Design review of a minibinder against ribose 5-phosphate isomerase B

The binder covered a patch of ribose 5-phosphate isomerase B built around an exposed β-strand. A helix bearing charged and polar side chains ran alongside that strand, and nearby loops contributed hydrophobic residues. All structures and outcomes described here came from computation, and no affinity was measured.

Target sequence: MKLVISADHAGFPLKEDVRAYLTKAGHEIVDLGAFNGNNPDDYPDFAELVGNAINEGVAKRGILICGSGVGVCVAANKIPGIRAGMCHDTYSAHQGVEHDDMNVVVLGARIIGAALAYEVVDAFIGAKFQATEERFKRRFNKVMAIEAKYRCGDGSTSKA

Starting binder sequence: MKVLNIKLEYDEEKDIAELELLIEKSNGRKIRISISRKGAEAAEQMREIAENKDEDGILRLLKKLGKDSEFYEAVLKLLKSN

Here is the predicted structure of the unmutated complex.
Amino acid sequence: MKLVISADHAGFPLKEDVRAYLTKAGHEIVDLGAFNGNNPDDYPDFAELVGNAINEGVAKRGILICGSGVGVCVAANKIPGIRAGMCHDTYSAHQGVEHDDMNVVVLGARIIGAALAYEVVDAFIGAKFQATEERFKRRFNKVMAIEAKYRCGDGSTSKA
Amino acid sequence: MKVLNIKLEYDEEKDIAELELLIEKSNGRKIRISISRKGAEAAEQMREIAENKDEDGILRLLKKLGKDSEFYEAVLKLLKSN
Repeated sequence: MKLVISADHAGFPLKEDVRAYLTKAGHEIVDLGAFNGNNPDDYPDFAELVGNAINEGVAKRGILICGSGVGVCVAANKIPGIRAGMCHDTYSAHQGVEHDDMNVVVLGARIIGAALAYEVVDAFIGAKFQATEERFKRRFNKVMAIEAKYRCGDGSTSKA
Repeated sequence: MKVLNIKLEYDEEKDIAELELLIEKSNGRKIRISISRKGAEAAEQMREIAENKDEDGILRLLKKLGKDSEFYEAVLKLLKSN
């Protein structure tokens, strides 16, 4: 699968492990940084890089890593078209794709070790949205409608 | 754009070639592209990229390598944007 990956300085070591694991497994990776664990940086910047890359068609799914994962997940969900979930278990990782069309998995480097991270990202990558299930498609459309309703770009969303 | 580093590794036992490119965009942002392909033919195509020091030549070969994939077209667009 083709993927984008990014992390702040806190997530950098785990990002390197996950990137290498996925590349050896035959996935194609666009790594948007960080490229060291020592430079001061801010996690929202990397969430935006991944979100923009997905919205521009570089990849359909992304992986974001920071210290806890919480802040970068919040930031990613502010970007239109991004459905980010923080997952430290395999069930959340594949269920989030299958039921909710999650397109960004978020990991906390202070929460999860590399061995479990590999299983989580494999579950995320291996899952497909169950678009033939009407209830999942209906709920997905309702989530997108919430996004459209409250995302007031140039102030034009009042038509709804 | 500026190619900062190129790495190619071929694992003969697994018959897998891995190409890694570290690229700096005109805005100073870096992107690392990691590609894995099976087979000696793919390894030769990647070797041609790794031996080329001309950035335009590298972009042409990257496009050729990903001709059946929207991924490479989108990556090339990302590399050309500011």

In the starting model, the third strand of the 82-residue binder paired with the target's strand, through backbone hydrogen bonds from binder R32 and S34 to target D31 and I29. The binder's second strand reached target R19, K24 and F35, while its third helix lay over target K2, E28, V30 and V58. Each mutant was made from the best design so far, called the incumbent, and compared with it.

1. I35L was predicted to be advantageous. On the binder's third strand, isoleucine had only grazed target E28, whereas leucine made light contact with T23 and H27 as well. Binder I31 lost its packing against target L32. Leucine, which branches farther from the backbone, may have fitted this spot better, although such faint contacts explain little. This mutant became the incumbent.

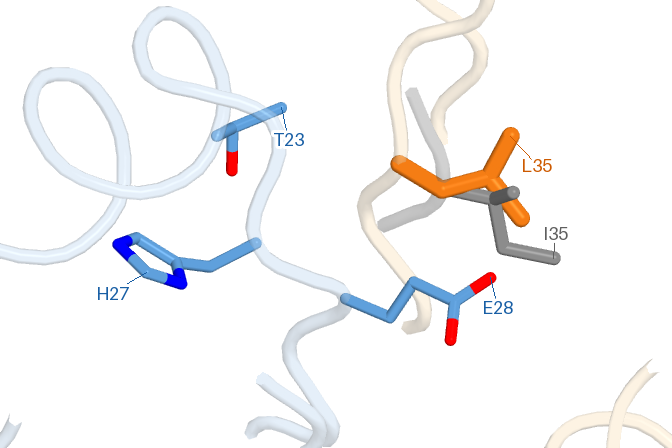
I35L beside target T23, H27 and E28, with the old side chain in gray, the new one in orange and target residues in blue. Here and below, any dashes link polar atoms that lie close in one sampled model; a bond that most other predictions lack is treated as absent in the text.

2. With S36R/K77A, predicted binding was reduced. Binder S36, on the third strand, had hydrogen-bonded to the backbone of target T23. Arginine instead lay against G26 and made a backbone hydrogen bond to E28. Binder S34 lost its hold on target R19 and T23, although I31 regained target L32. On the third helix, alanine gave up the lysine's slight contacts with target E56, G57 and V58. Either change could have been responsible, and neither was kept.

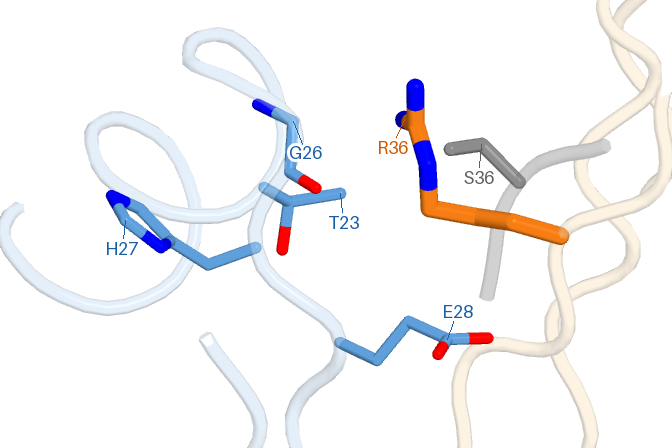
S36R with target T23, G26, H27 and E28, the old binder laid onto the new pose.

3. I33F left predicted binding about the same. This third-strand residue went from brushing target I29 to resting on V30, and binder I31 again met target L32. The added hydrophobic contact brought no clear benefit, so the incumbent stayed.

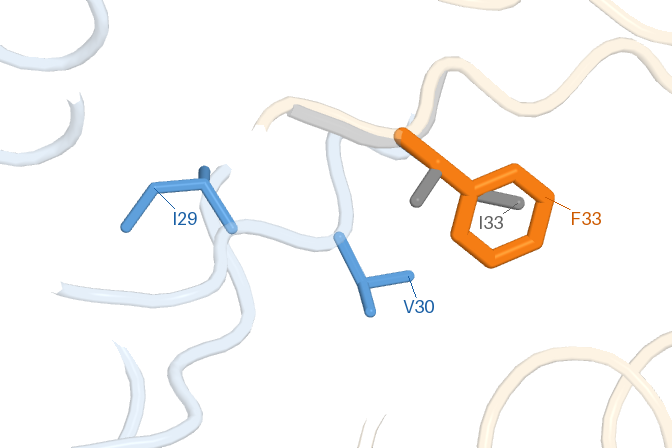
I33F beside target I29 and V30.

4. L78I was predicted to be tolerated, with no clear gain or loss. Leucine on the binder's third helix had sat against target V58, and isoleucine reached V30 and L32 too. This nonpolar patch appeared to accept either shape of aliphatic side chain. The change was not carried forward.

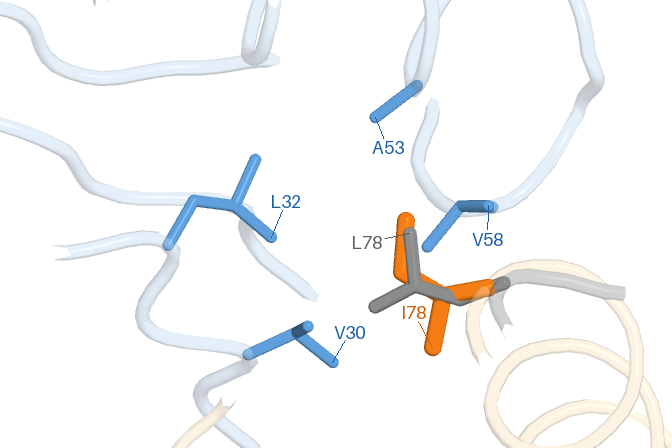
L78I with target V30, L32, A53 and V58.

5. S36R/R37N was predicted to be damaging. Arginine at binder position 36 again traded the hydrogen bond to target T23 for contacts with G26 and E28, and binder S34 again lost target R19 and T23. Next along the strand, neutral asparagine made no steady contact where R37 had formed a salt bridge with target E28. Binder F71 exchanged target E28 for V58, and I31 gained target L32. Both the lost charge pair and the disturbance around T23 were plausible costs. The incumbent was retained.

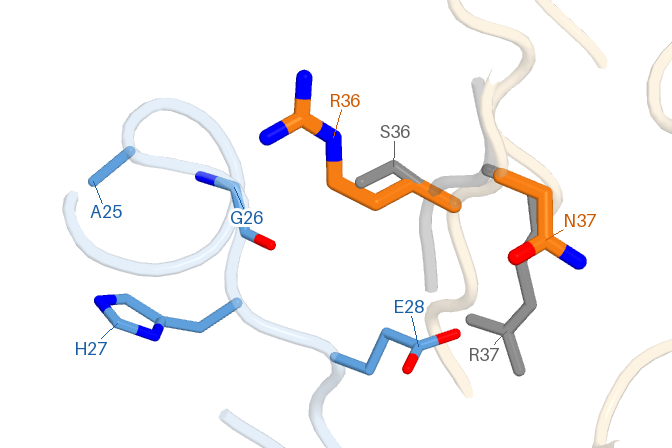
S36R/R37N with target A25, G26, H27 and E28, the old binder laid onto the new pose.

6. Predicted binding was greatly reduced by R32M/F71R, which was discarded. On the third strand, binder R32 had formed salt bridges with target E16 and D31, despite lying near the positive K15 and R19. Methionine kept the backbone bond to D31 and the packing against R19 and F35, but could not pair with the acids. On the third helix, R71 lost the phenylalanine's contact with target E28 and remained against K2, a like charge. The binder shifted on the target, its S34 lost the hydrogen bond to R19, and its I31 gained L32. Poorer charge matching was a likely cause, but the two changes were not separated.

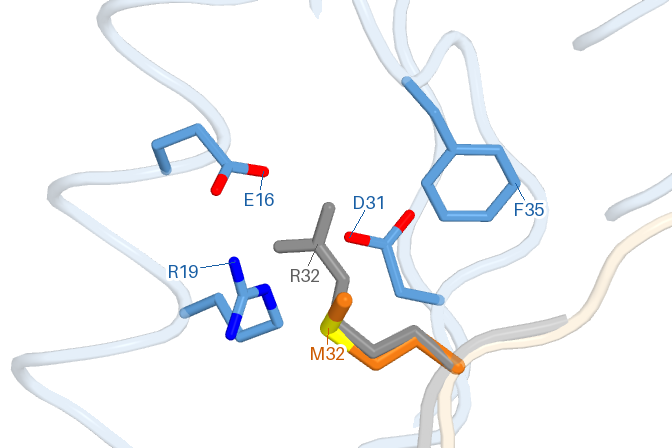
R32M among target E16, R19, D31 and F35.

7. I31V/A50L improved predicted binding. Isoleucine on the third strand had only skimmed target D31, L32 and F35, while the smaller valine settled against L32. Position 50, in the binder's first helix, made no steady target contact before or after. Valine offered the visible explanation, but contact with L32 had also appeared in mutants that did not improve, and leucine might have acted through the binder's own fold. Both changes entered the incumbent.

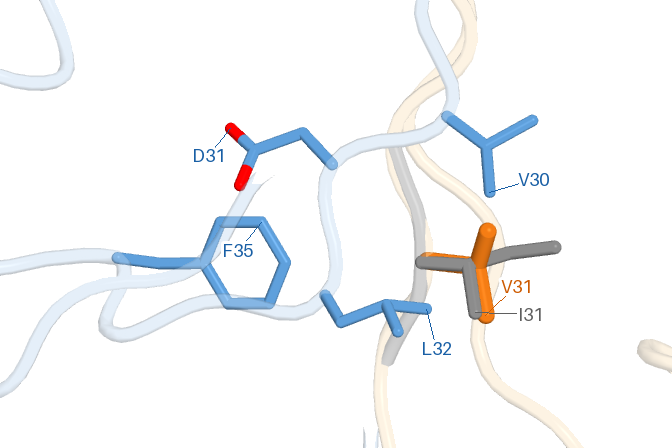
I31V beside target V30, D31, L32 and F35.

8. For E12K/S36Y, predicted binding was reduced. Binder position 12 lay in a loop, with no steady target contact in either form. In the incumbent, S36 nestled against target T23 and hydrogen-bonded to the backbone of T23 and G26, whereas tyrosine merely leaned on G26. The salt bridge from binder E18 to target K24 disappeared, as did the hydrogen bond from binder S34 to target R19. This suggested that the ring was too large for the site, though an effect of E12K was not excluded. Neither change was kept.

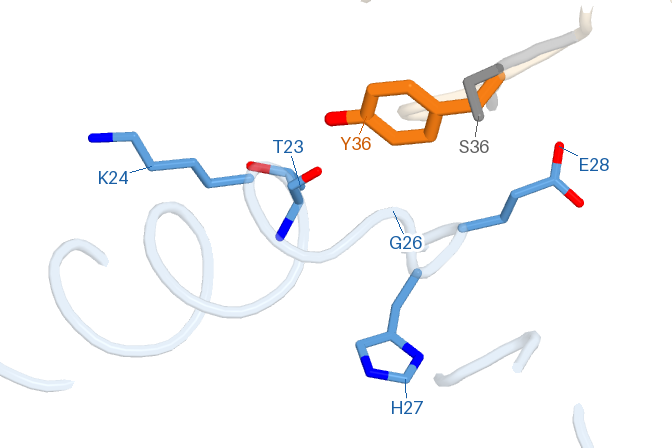
S36Y with target T23, K24, G26, H27 and E28, the old binder laid onto the new pose.

9. S36Y/N82S was predicted to be damaging. The binder's terminal residue had no steady target contact as asparagine or serine. This time tyrosine hydrogen-bonded to the backbone of target G26 and spread across G26, H27 and E28. It still lost T23, and the links from binder E18 and S34 to target K24 and R19 broke again. Broader contact with the loop apparently did not make up for losses along the target helix, and the incumbent stood.

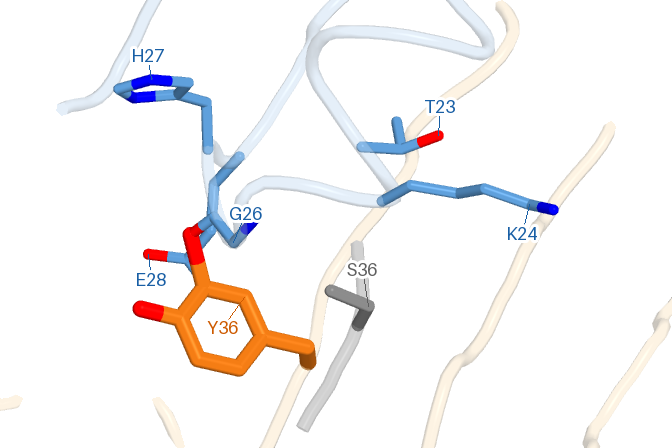
S36Y beside target T23, K24, G26, H27 and E28.

10. S34Q reduced predicted binding. Like serine, glutamine on the third strand paired its backbone with target I29 and hydrogen-bonded to R19. It also lay against R19 and replaced packing on T23 with a hydrogen bond, while binder A74 gained target G57. However, binder S36 lost its contacts with T23, and E18 lost its salt bridge to target K24. The longer side chain seemed to make its own contacts at the expense of its neighbors, and it was not adopted.

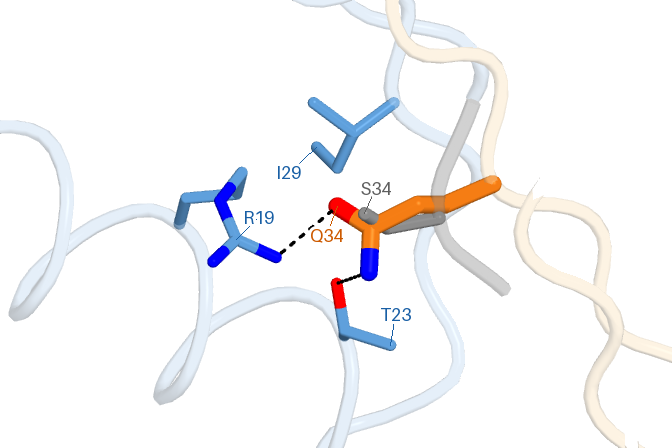
S34Q with target R19, T23 and I29.

11. The pair L35I/L59K was predicted to be damaging. Restoring isoleucine on the third strand removed the light contacts with target T23 and H27, leaving only E28. Position 59, in the binder's second helix, had no steady target contact either way. Undoing the advantageous change of mutant 1 probably contributed, but replacing a helical leucine with a charged residue could also have unsettled the fold. The incumbent kept both leucines.

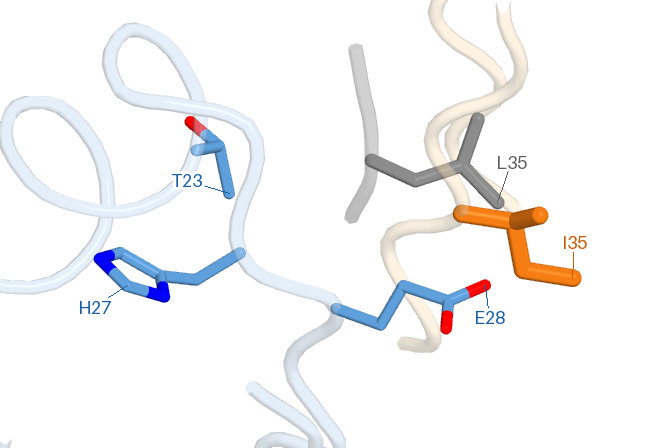
L35I beside target T23, H27 and E28.

12. Predicted binding was reduced with L22E. Leucine on the binder's second strand had rested against target F35, and glutamate made no lasting contact. A carboxylate is a poor partner for a phenyl ring, so the loss of hydrophobic packing was the simplest reading of this single change. L22 was retained.

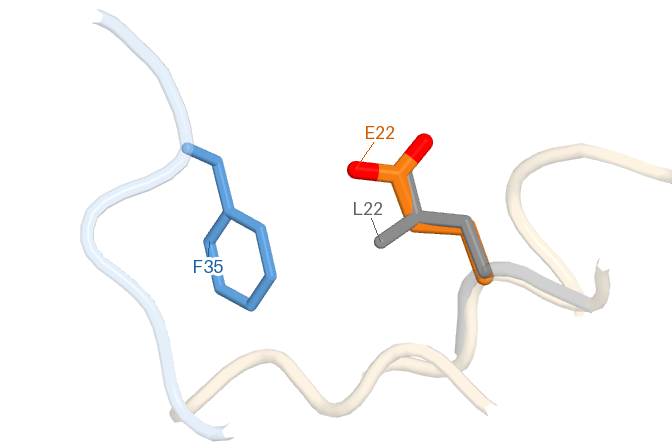
L22E beside target F35.

13. E20H/K30E was predicted to be damaging and was set aside. On the second strand, histidine lost the salt bridge from binder E20 to target R19. On the third, glutamate lost the packing of binder K30 against target F35. The binder moved, with its E18 switching from target K24 to R19 and its I16 meeting T23 and K24. Binder L22 and R29 came away from target F35 and L49, respectively. Each change removed a contact, so neither could be singled out as the cause.

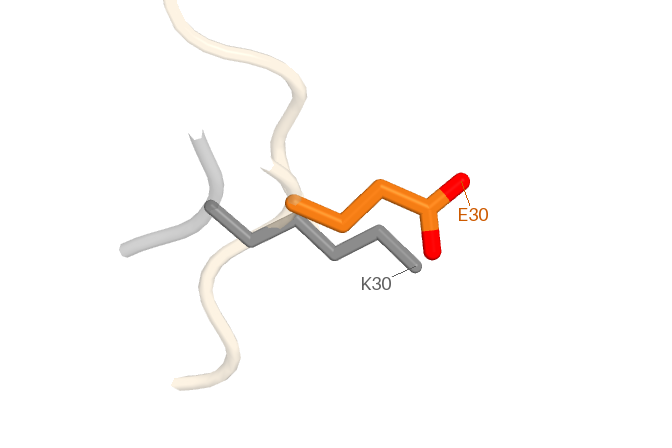
K30E with the old binder laid onto the new pose and no target residue close enough to be drawn.

14. S36Y alone reduced predicted binding. Tyrosine rested on target G26, without the serine's hydrogen bonds to the T23 and G26 backbone or its packing on T23. Binder E18 and S34 again lost their bonds to target K24 and R19. Binder F71 also left target E28, while A74 gained target G57. Tyrosine was therefore enough to account for the outcomes of mutants 8 and 9, probably because its bulk disturbed the fit along the target helix. The incumbent was unchanged.

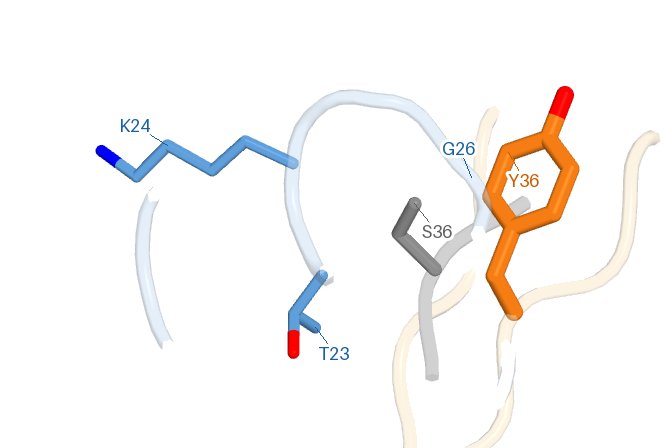
S36Y with target T23, K24 and G26.

15. L61V/F71I was predicted to be advantageous. Position 61, in the binder's second helix, made no steady target contact in either form. On the third helix, phenylalanine had covered target K2, E28 and V30, and isoleucine kept only E28. Elsewhere, binder I33 now packed against target V30, S34 packed against target R19, and K77 hydrogen-bonded to the backbone of target G57. The smaller side chains may have let the binder seat more closely, though neither change was tested alone. Both were carried forward.

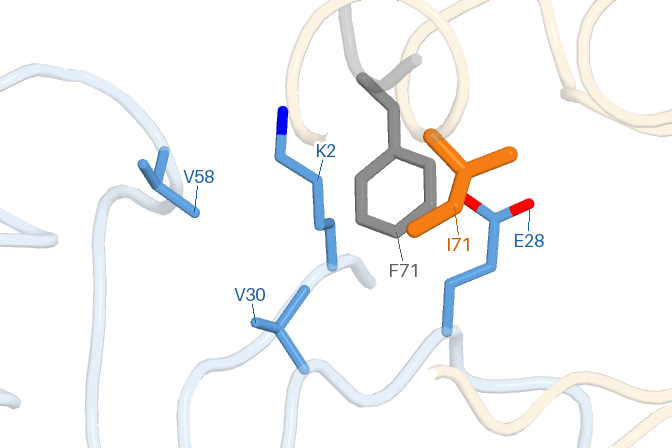
F71I with target K2, E28, V30 and V58.

The best design was mutant 15, which carried I31V/I35L/A50L/L61V/F71I. Its predicted binding was greatly improved over the starting design, and its interface was modelled with confidence.

Final binder sequence: MKVLNIKLEYDEEKDIAELELLIEKSNGRKVRISLSRKGAEAAEQMREILENKDEDGILRVLKKLGKDSEIYEAVLKLLKSN

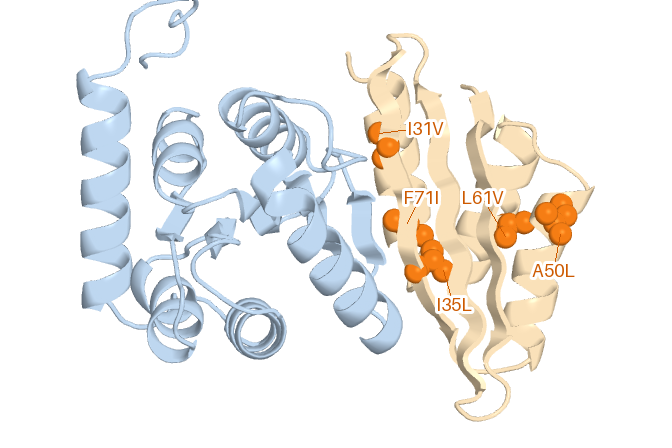
The whole final complex, with the target in pale blue, the binder in pale orange and side chains that differ from the start as orange spheres.

The predictions favored a binder strand paired with target I29 and D31, with small polar residues facing the target helix. Serine suited binder positions 34 and 36, where it hydrogen-bonded to target R19 and the T23 backbone. Around this pairing, the favored designs kept complementary charges: binder R32 with target E16 and D31, E20 with target R19, E18 with target K24, and R37 with target E28. Support for R32, E20 and R37 came only from double mutants, and E18 was never changed.

On the nonpolar side, the predictions favored leucine at binder position 22, lying with K30 against target F35, and accepted leucine or isoleucine at 78 near target V58. Leucine was preferred to isoleucine at 35. Valine at 31 and isoleucine at 71 belonged to advantageous pairs, each with a change that made no steady target contact. The predictions argued against glutamine at 34, tyrosine and probably arginine at 36, glutamate facing target F35, and most strongly the R32M/F71R combination. Extra contacts at one position did not reliably improve predicted binding, particularly when neighboring residues lost their hold on target R19, T23 or K24.